The target is a helix-turn-helix domain-containing protein from Acetobacteraceae. Its site combines the N-terminal segment, the helix that follows, and a later helix with its trailing loop.

Target sequence: MMLIPTPADIECAAARQGQSIGDVCKRAGVARSTFQRWKSGETSPTISVLTKLVKALGENNETPDPNSEAA

Starting antibody Fv: VH: QVQLVQSGPEVKKPGASVKVSCKASGYTLTHYDISWVRQAPGQGLEWLGWIDPLNGETNYAQKFQGRVTMTTDTSTSTASMELRSLRSDDTAVYYCARTLSIPLSRGPGRLNGDSDPWGQGTLVTVSS VL: DIQMTQSPVSLSASVGDRVTITCRASQSVGNLLNWYQQKPGRAPKLLIYYASILKTGGPSRFSGRGSETEFSLTISSLQPEDFATYYCQQVGSSPWTFGQGTKLEIK

Predicted complex (target, then binder):
């Protein structure tokens, strides 16, 4: 039995890290519209999309490049 | 860079307690859970539990329930693990590790991720 | 408790070999499985999480596969620095449990 987060779960995880879902999507290389279609129920996420989002949440270093916008 | 630096080695007698500390730097302590894992000499890895520094919630392996207490201090960015009623088979290197965990709104579980980074380890020796 | 059984327990191989280590769970853990590398005297180091996600900066010769109860870690072309002990870990059910480890040695 595979455990798959909902869009709300991803949003809550982002918020825990002080980040918007847009910040996480950008770091993951996932279009915000792809996330929004999943959230609305229009689509289901691919394994690739889930992997990218989870990777972005797990590998948040919080010490960005000097030219990066703060999250 | 994200780092976890642990307190130094401990030597204890059976029946005593030990408290191992783990200082986090390079990230905000409350953004991730902290797990504790041990490794007896020449043996594999054994998970003791995790703590959520944001709210103090813990999950202890049943084997250690009643003997272990995990705490955090956000003002010093430090996690601690206390193991009580020590026995000789508690001799091990104790590690802390930053752990991703995503509570799931559907069902009872969490999407538990990786543990990275790990602290350098703290040798606790329990001998008569 | 979910038992994680690794195979083989130890393995001798040559530089350049393709190596596969397996991990079997006594109950389904979905894809909630990590792989760690540990060198003597060092803390474990994350290689792969969520069964198949290679940690950023990890060598591309490492890959993970599997779901539910059957998982594998493959090193496509073994390098001298890969001699270590490898552990799988399930994080699908408390208590989180590790396999017993696979020691990879140079032939």
């Amino acid at each position: 039995m595979m455990l798959i987060p909902t869009p709300a779960d991803i949003e809550c995880a982002a918020a825990r890290q002080g980040q918007s879902i847009g910040d996480v999507c950008k770091r993951a290389g996932v279009a915000r519209s792809t996330f929004q279609r999943w959230k609305s129920g229009e689509t289901s996420p691919t394994i690739s999309v889930l992997t990218k989002l989870v990777k972005a949440l797990g590998e948040n270093n919080e010490t960005p490049d000097p030219n990066s916008e703060a999250a | 860079q994200v780092q976890l630096v642990q307190s130094g080695p401990e030597v204890k007698k059976p029946g005593a307690s030990v408290k191992v500390s783990c200082k986090a730097s390079g990230y905000t302590l409350t953004h991730y859970d902290i797990s504790w894992v041990r490794q007896a000499p020449g043996q594999g890895l054994e998970w003791l539990g995790w703590i959520d520094p944001l709210n103090g919630e813990t999950n202890y392996a049943q084997k250690f329930q009643g003997r272990v207490t995990m705490t955090t201090d956000t003002s010093t960015s430090t996690a601690s693990m206390e193991l009580r009623s020590l026995r000789s088979d508690d001799t091990a290197v104790y590690y802390c590790a930053r752990t991703l965990s995503i509570p799931l709104s559907r069902g009872p579980g969490r999407l538990n991720g990786d543990s990275d980074p790990w602290g350098q380890g703290t040798l606790v020796t329990v001998s008569s | 408790d979910i038992q994680m059984t690794q195979s083989p327990v130890s393995l001798s191989a040559s530089v350049g070999d393709r190596v596969t280590i397996t991990c079997r769970a006594s109950q389904s853990v979905g894809n909630l499985l990590n792989w760690y590398q540990q060198k003597p005297g060092r803390a474990p180091k994350l290689l792969i999480y969520y069964a198949s996600i290679l940690k950023t900066g990890g060598p591309s010769r490492f890959s993970g596969r599997g779901s539910e109860t059957e998982f594998s870690l493959t090193i496509s072309s073994l390098q001298p620095e890969d001699f270590a002990t490898y552990y799988c870990q399930q994080v699908g059910s408390s208590p989180w449990t590790f396999g017993q480890g696979t020691k990879l040695e140079i032939k």

Binder residues carry H: or L: for the heavy or light chain, target residues have no prefix, and numbering is sequential along each chain. Every structure and every verdict on binding here comes from computation, with no experiment behind it.

At the outset, H:D33 and H:D52 form salt bridges with R16, and CDR-H1 also reaches Q17 and E62. CDR-H3 lies against residues from L3 to A13, as well as L57 and G58, while the light chain meets M2, T51, K55 and E59. Each step modifies the incumbent, the best design so far.

## Step 1: H:D114F

The substitution H:D114F gives a predicted gain and enters the incumbent. In CDR-H3, the aspartate only grazes G58, whereas phenylalanine rests against it, although L:I53 loses contact with K55. Glycine leaves the backbone exposed, which plausibly suits a flat ring better than a charged group that prefers water.

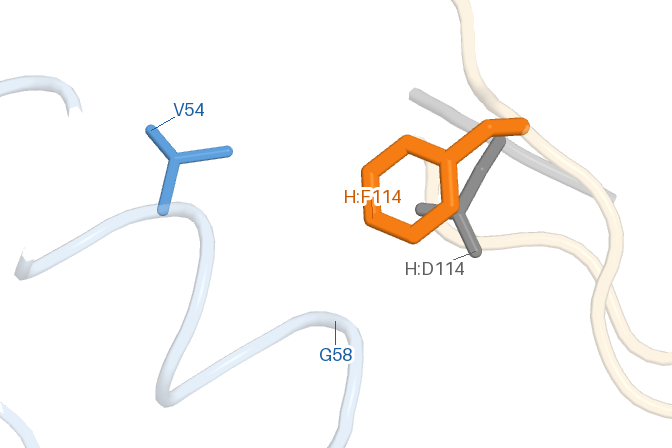
H:D114F near V54 and G58, with the old side chain gray, the new one orange and target residues blue. The close-ups each come from a single predicted structure, whose polar contacts are dashed; the text goes by what most predictions agree on, which may be fewer bonds.

## Step 2: H:I102H

With H:I102H, the modelled interaction gets much weaker, so isoleucine stays. This CDR-H3 position trades contact with A13 for D9, while H:L104 leaves P5 and H:S105 loses its hydrogen bond to T6. A polar ring probably fits this surface less well than a branched hydrocarbon, unsettling its neighbours.

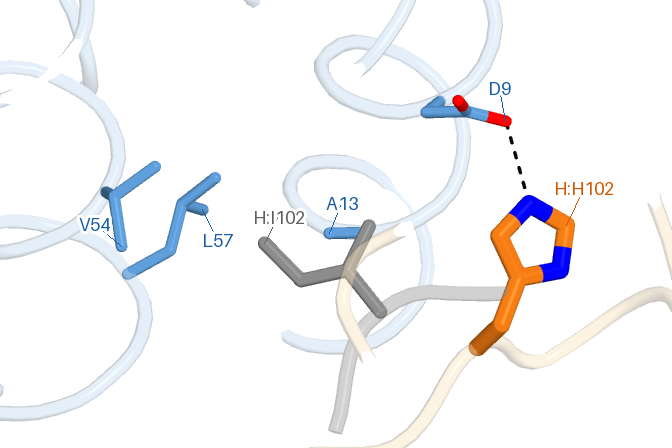
H:I102H with D9, A13, V54 and L57.

## Step 3: H:G26P and H:L54I

Pairing H:G26P with H:L54I leaves the prediction essentially unchanged, and the incumbent stands. In CDR-H1, proline gives up glycine's backbone hydrogen bonds to T63 and merely brushes N61. In CDR-H2, isoleucine reaches R16, where leucine has no lasting contact. The effects may cancel, or both may be small.

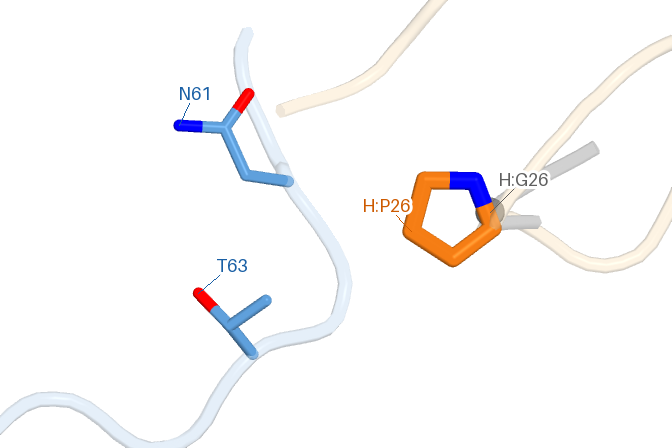
H:G26P with N61 and T63.

## Step 4: H:Y32F and H:L54R

Together, H:Y32F and H:L54R strengthen the modelled interaction, and both are kept. Removing the hydroxyl in CDR-H1 costs hydrogen bonds to Q17 and the backbones of L57 and N60, but the ring lies against Q17 and G58. The new arginine meets R16 despite their like charges, perhaps tolerated because H:D33 and H:D52 offset them. Neither substitution can be credited alone.

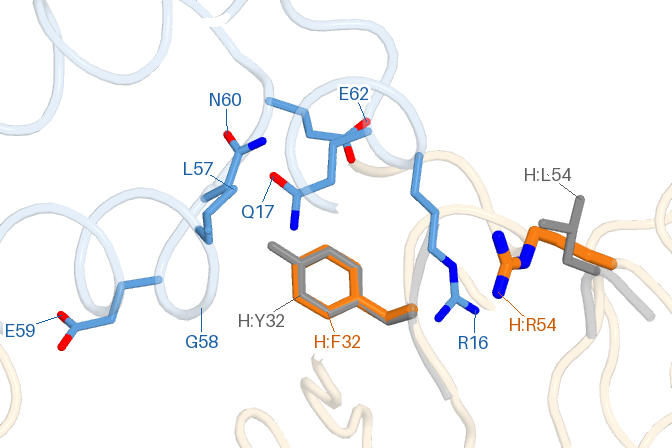
H:Y32F and H:L54R with R16, Q17, L57, G58 and N60.

## Step 5: H:R54P

H:R54P brings a predicted loss and is dropped. Proline still touches R16 and removes the like-charge pairing, so the contacts do not readily explain the result. Its rigid backbone may suit CDR-H2 poorly.

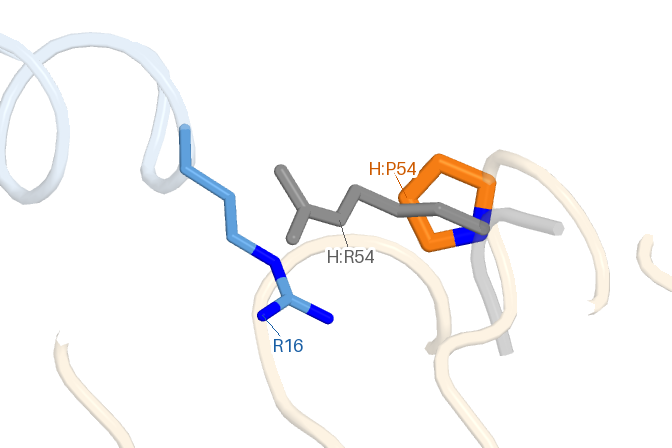
H:R54P beside R16.

## Step 6: H:R54E and L:Y49R

A large predicted loss follows H:R54E with L:Y49R, and neither is retained. Glutamate forms a salt bridge with R16, and the light-chain framework arginine forms one with E59, replacing tyrosine's hydrogen bond. Elsewhere, H:F32 leaves G58, and H:R98 loses hydrogen bonds to the G58 and N60 backbones. Complementary charges apparently fail to compensate for the disturbed fit.

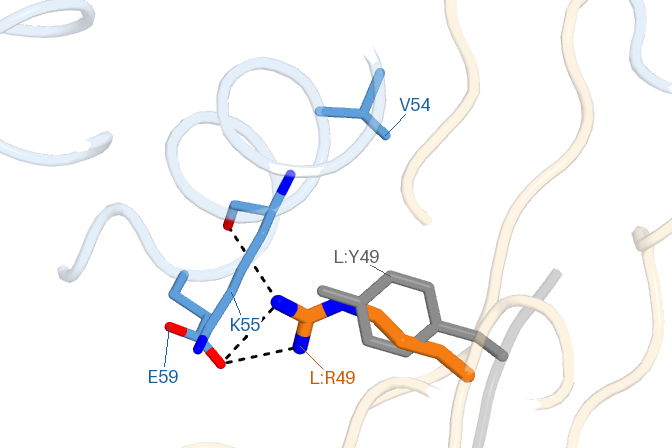
L:Y49R with V54, K55 and E59.

## Step 7: H:D33S

H:D33S weakens the modelled interaction, so the incumbent keeps aspartate. The salt bridge from this CDR-H1 position to R16 dwindles to a glancing contact. Serine is shorter and neutral, which suggests that reaching R16 with a negative charge matters here.

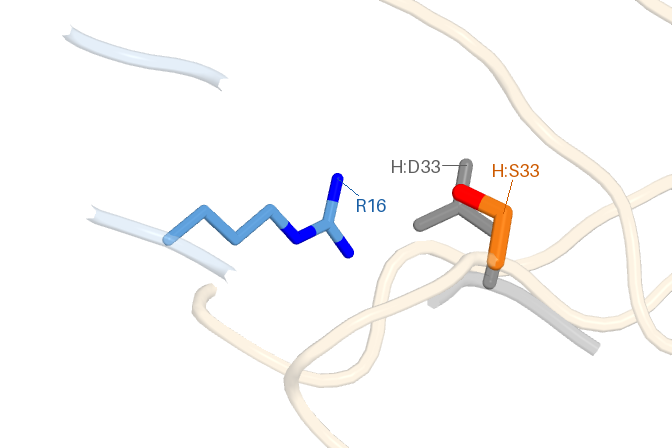
H:D33S beside R16.

## Step 8: H:R54L and H:L111M

Combining H:R54L and H:L111M produces a predicted loss, and both are discarded. Leucine at H:54 gives up the R16 contact, while methionine in CDR-H3 touches P5 just as its predecessor does. The missing R16 contact is a plausible cause, though methionine may also carry a cost.

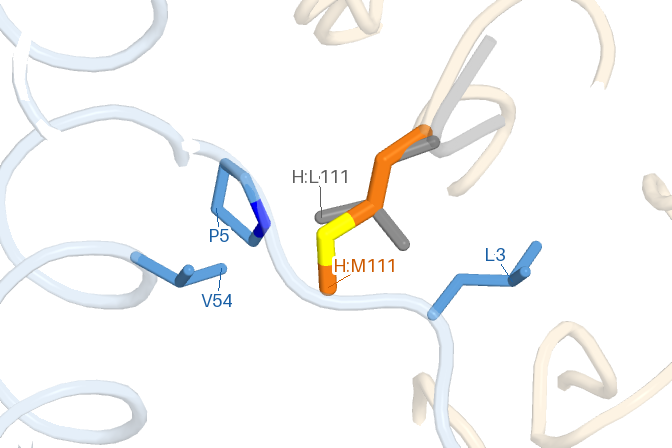
H:L111M with L3, P5 and V54.

## Step 9: H:Y27R

The modelled interaction becomes far weaker with H:Y27R, which is rejected. Tyrosine in CDR-H1 rests against E62, but arginine finds no stable partner despite its opposite charge. H:T28 also loses its backbone hydrogen bond to E62, H:H31 its packing there, and H:V2 its contact with N61. The ring may help position this whole region.

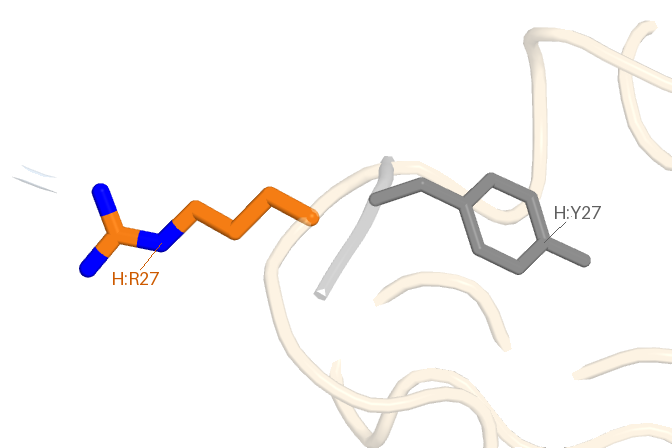
H:Y27R, with the old binder laid onto the new pose and no target residue near enough to draw.

## Step 10: H:Y27I and H:F32I

H:Y27I with H:F32I yields a predicted loss, leaving both rings in place. H:I27 scarcely reaches E62, and H:I32 keeps its backbone hydrogen bond to R16 but loses Q17 and G58. Isoleucine is hydrophobic too, so reach or flatness probably matters at one or both positions.

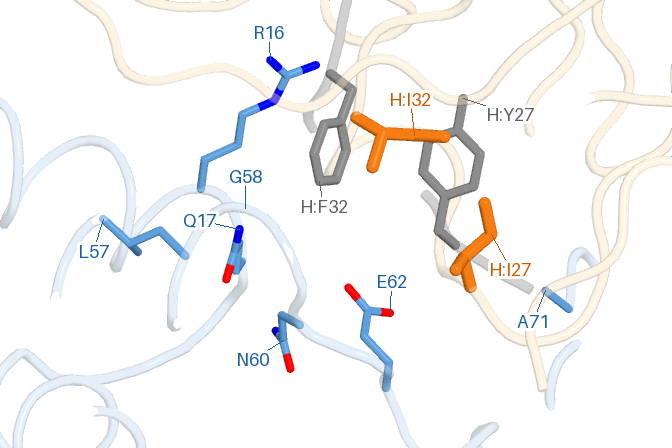
H:F32I and H:Y27I with R16, Q17, G58 and E62.

## Step 11: H:F32I and H:R110F

When H:F32I accompanies H:R110F, the predicted loss is large and the incumbent holds. H:I32 now has no persistent target contact, and H:T28 and H:H31 lose their hydrogen bonds to E62. Position H:110 in CDR-H3 only skims the target, at L3 before and R16 after. The visible damage centres on CDR-H1, but either substitution could contribute.

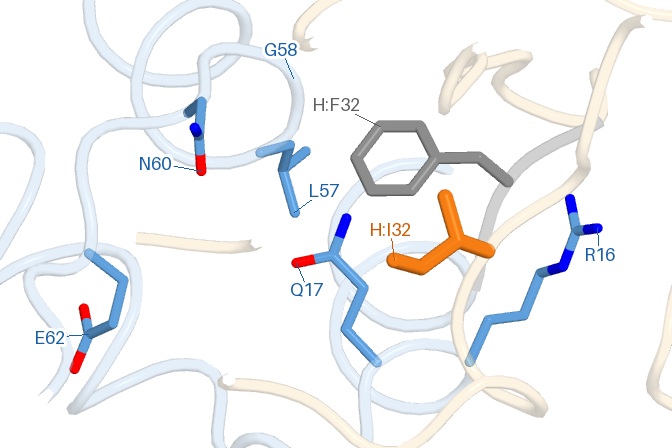
H:F32I with R16, Q17, G58 and E62.

## Step 12: H:T28V

H:T28V makes no appreciable difference to the prediction and is not adopted. Both residues hydrogen-bond to E62 through the CDR-H1 backbone, which likely explains why a similarly sized side chain without a hydroxyl serves equally well.

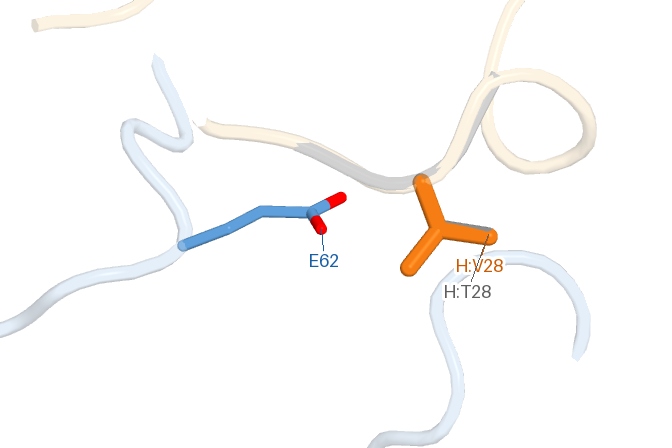
H:T28V beside E62.

## Step 13: H:L100F

H:L100F delivers a predicted gain and joins the incumbent. Like leucine, the CDR-H3 phenylalanine sits against L57 and G58. Elsewhere, L:N31 gains a hydrogen bond to the L3 backbone and L:Y50 meets L3, while H:R98, H:S105 and H:L111 lose contacts with G58, T6 and P5, respectively. The broader ring may cover the helix better and subtly reseat the binder.

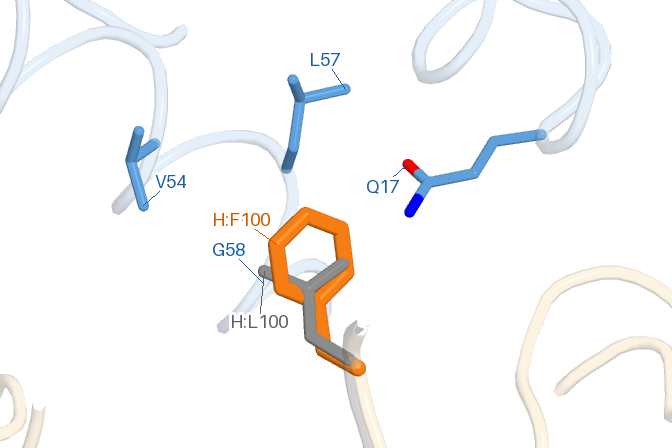
H:L100F with Q17, V54, L57 and G58.

## Step 14: H:F32Y and H:R54L

The reversions H:F32Y and H:R54L make the modelled interaction weaker and are set aside. Tyrosine recovers its hydrogen bonds to Q17, L57 and N60, but leucine loses R16, and L:N31, L:L32 and L:Y50 all disengage from L3. This agrees with step 4, again without separating the pair: added hydrogen bonds need not improve an interface.

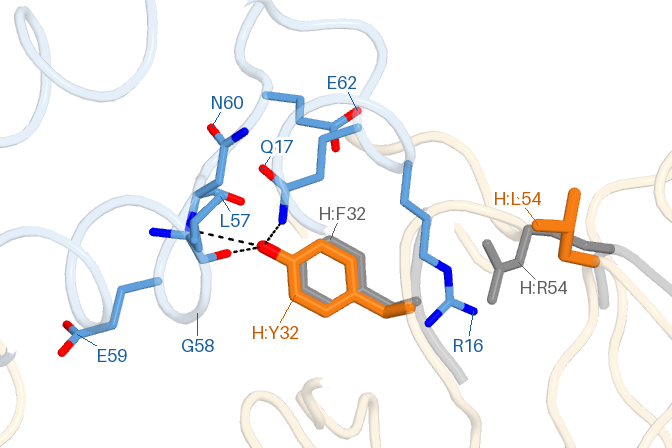
H:F32Y and H:R54L with R16, Q17, L57, G58 and N60.

## Step 15: H:H31R

H:H31R results in a predicted loss, so histidine remains. In CDR-H1, histidine both touches and hydrogen-bonds to E62. Arginine adds hydrogen bonds with Q17 but gives up E62, as does H:Y27. Spanning the helix and the E62 loop seems more valuable than extra bonding to the helix.

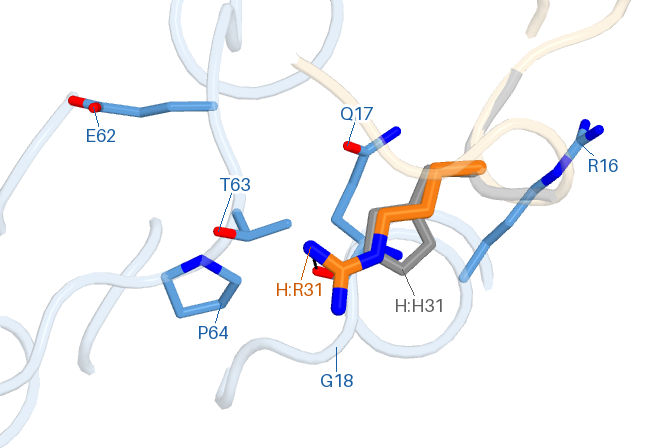
H:H31R with R16, Q17, G18 and E62.

## Step 16: H:F100L and L:T56K

With H:F100L and L:T56K, the modelled interaction weakens sharply, and neither goes forward. Leucine still meets L57 and G58, but the L3 contacts gained in step 13 disappear. In CDR-L2, lysine preserves the backbone hydrogen bond to E59 while losing threonine's side-chain bonds to K55 and E59. Undoing step 13 probably explains part of the loss, and the missing hydroxyl may add to it.

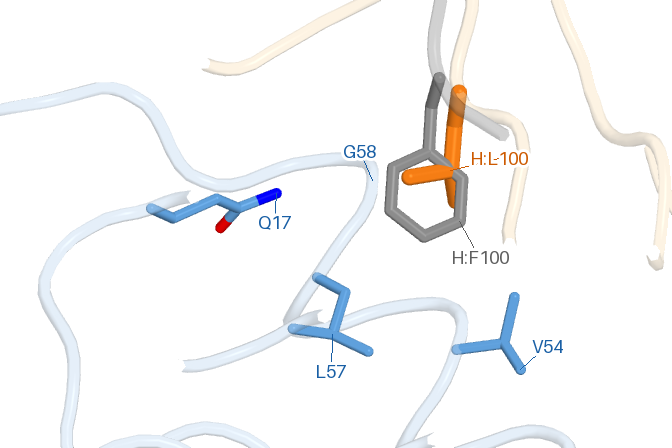
H:F100L with Q17, V54, L57 and G58.

## Step 17: H:F100W and L:N31T

The pair H:F100W and L:N31T gives a predicted loss, leaving the incumbent intact. Tryptophan adds V54 to the L57 and G58 contacts. In CDR-L1, threonine loses asparagine's hydrogen bond to the L3 backbone and hardly reaches M2, and L:L32 also leaves L3. A looser fit at the N-terminus may outweigh the added packing, though the effect of tryptophan alone is unknown.

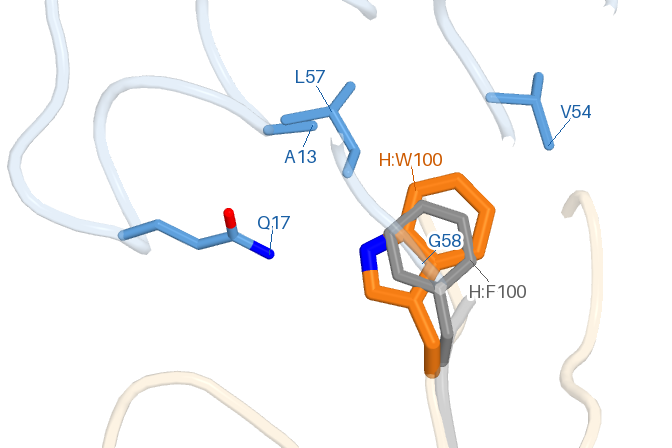
H:F100W with A13, Q17, V54, L57 and G58.

## Step 18: H:H31Q

Under H:H31Q the modelled interaction gets weaker, and histidine is again retained. Glutamine bonds to the Q17 backbone and touches P64, but it loses E62, as do H:Y27 and H:T28. As with arginine, the likely cost is release of E62.

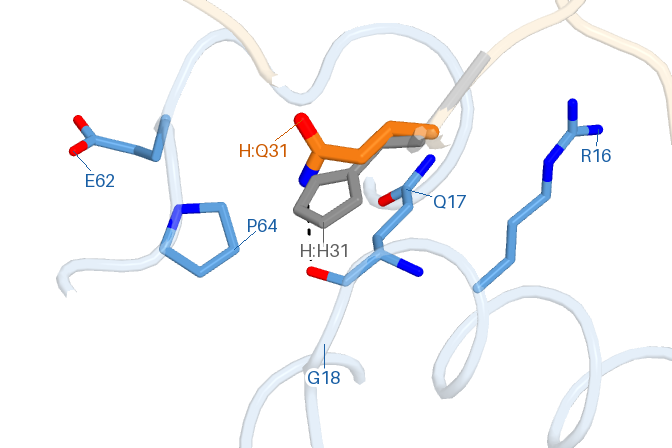
H:H31Q with R16, Q17, E62 and P64.

## The resulting design

The best design overall carries H:Y32F, H:L54R, H:L100F and H:D114F. It shows a large predicted gain over the start, and its interface is modelled with confidence.

Final sequence: VH: QVQLVQSGPEVKKPGASVKVSCKASGYTLTHFDISWVRQAPGQGLEWLGWIDPRNGETNYAQKFQGRVTMTTDTSTSTASMELRSLRSDDTAVYYCARTFSIPLSRGPGRLNGFSDPWGQGTLVTVSS VL: DIQMTQSPVSLSASVGDRVTITCRASQSVGNLLNWYQQKPGRAPKLLIYYASILKTGGPSRFSGRGSETEFSLTISSLQPEDFATYYCQQVGSSPWTFGQGTKLEIK

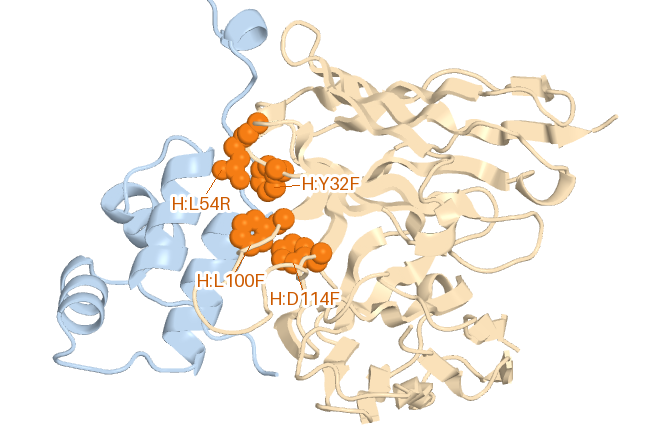
The whole final complex, with the target pale blue, the binder pale orange and side chains that differ from the start as orange spheres.

## What this target wants

The predictions favor aromatic rings around G58, supplied by phenylalanines at H:32, H:100 and H:114. The latter two are supported by single substitutions, while H:F32 is favored only in combination with H:R54. The largely nonpolar patch of L3, P5, I10 and A13 prefers isoleucine to histidine at H:102.

At R16, the favored arrangement has an acidic side chain at H:33, alongside the unvaried H:D52 and, unexpectedly, arginine at H:54. E62 is best served by tyrosine at H:27 and histidine at H:31, while H:28 bonds through its backbone and tolerates valine. On evidence from paired substitutions only, the predictions also favor keeping L:N31 against the N-terminus and the hydroxyl-bearing L:Y49 and L:T56 against E59.

The changes to avoid are those that pull CDR-H1 away from E62, remove the H:D33 salt bridge or replace the interface rings with aliphatic side chains. A new salt bridge or hydrogen bond is no assurance of a predicted gain when the surrounding fit suffers.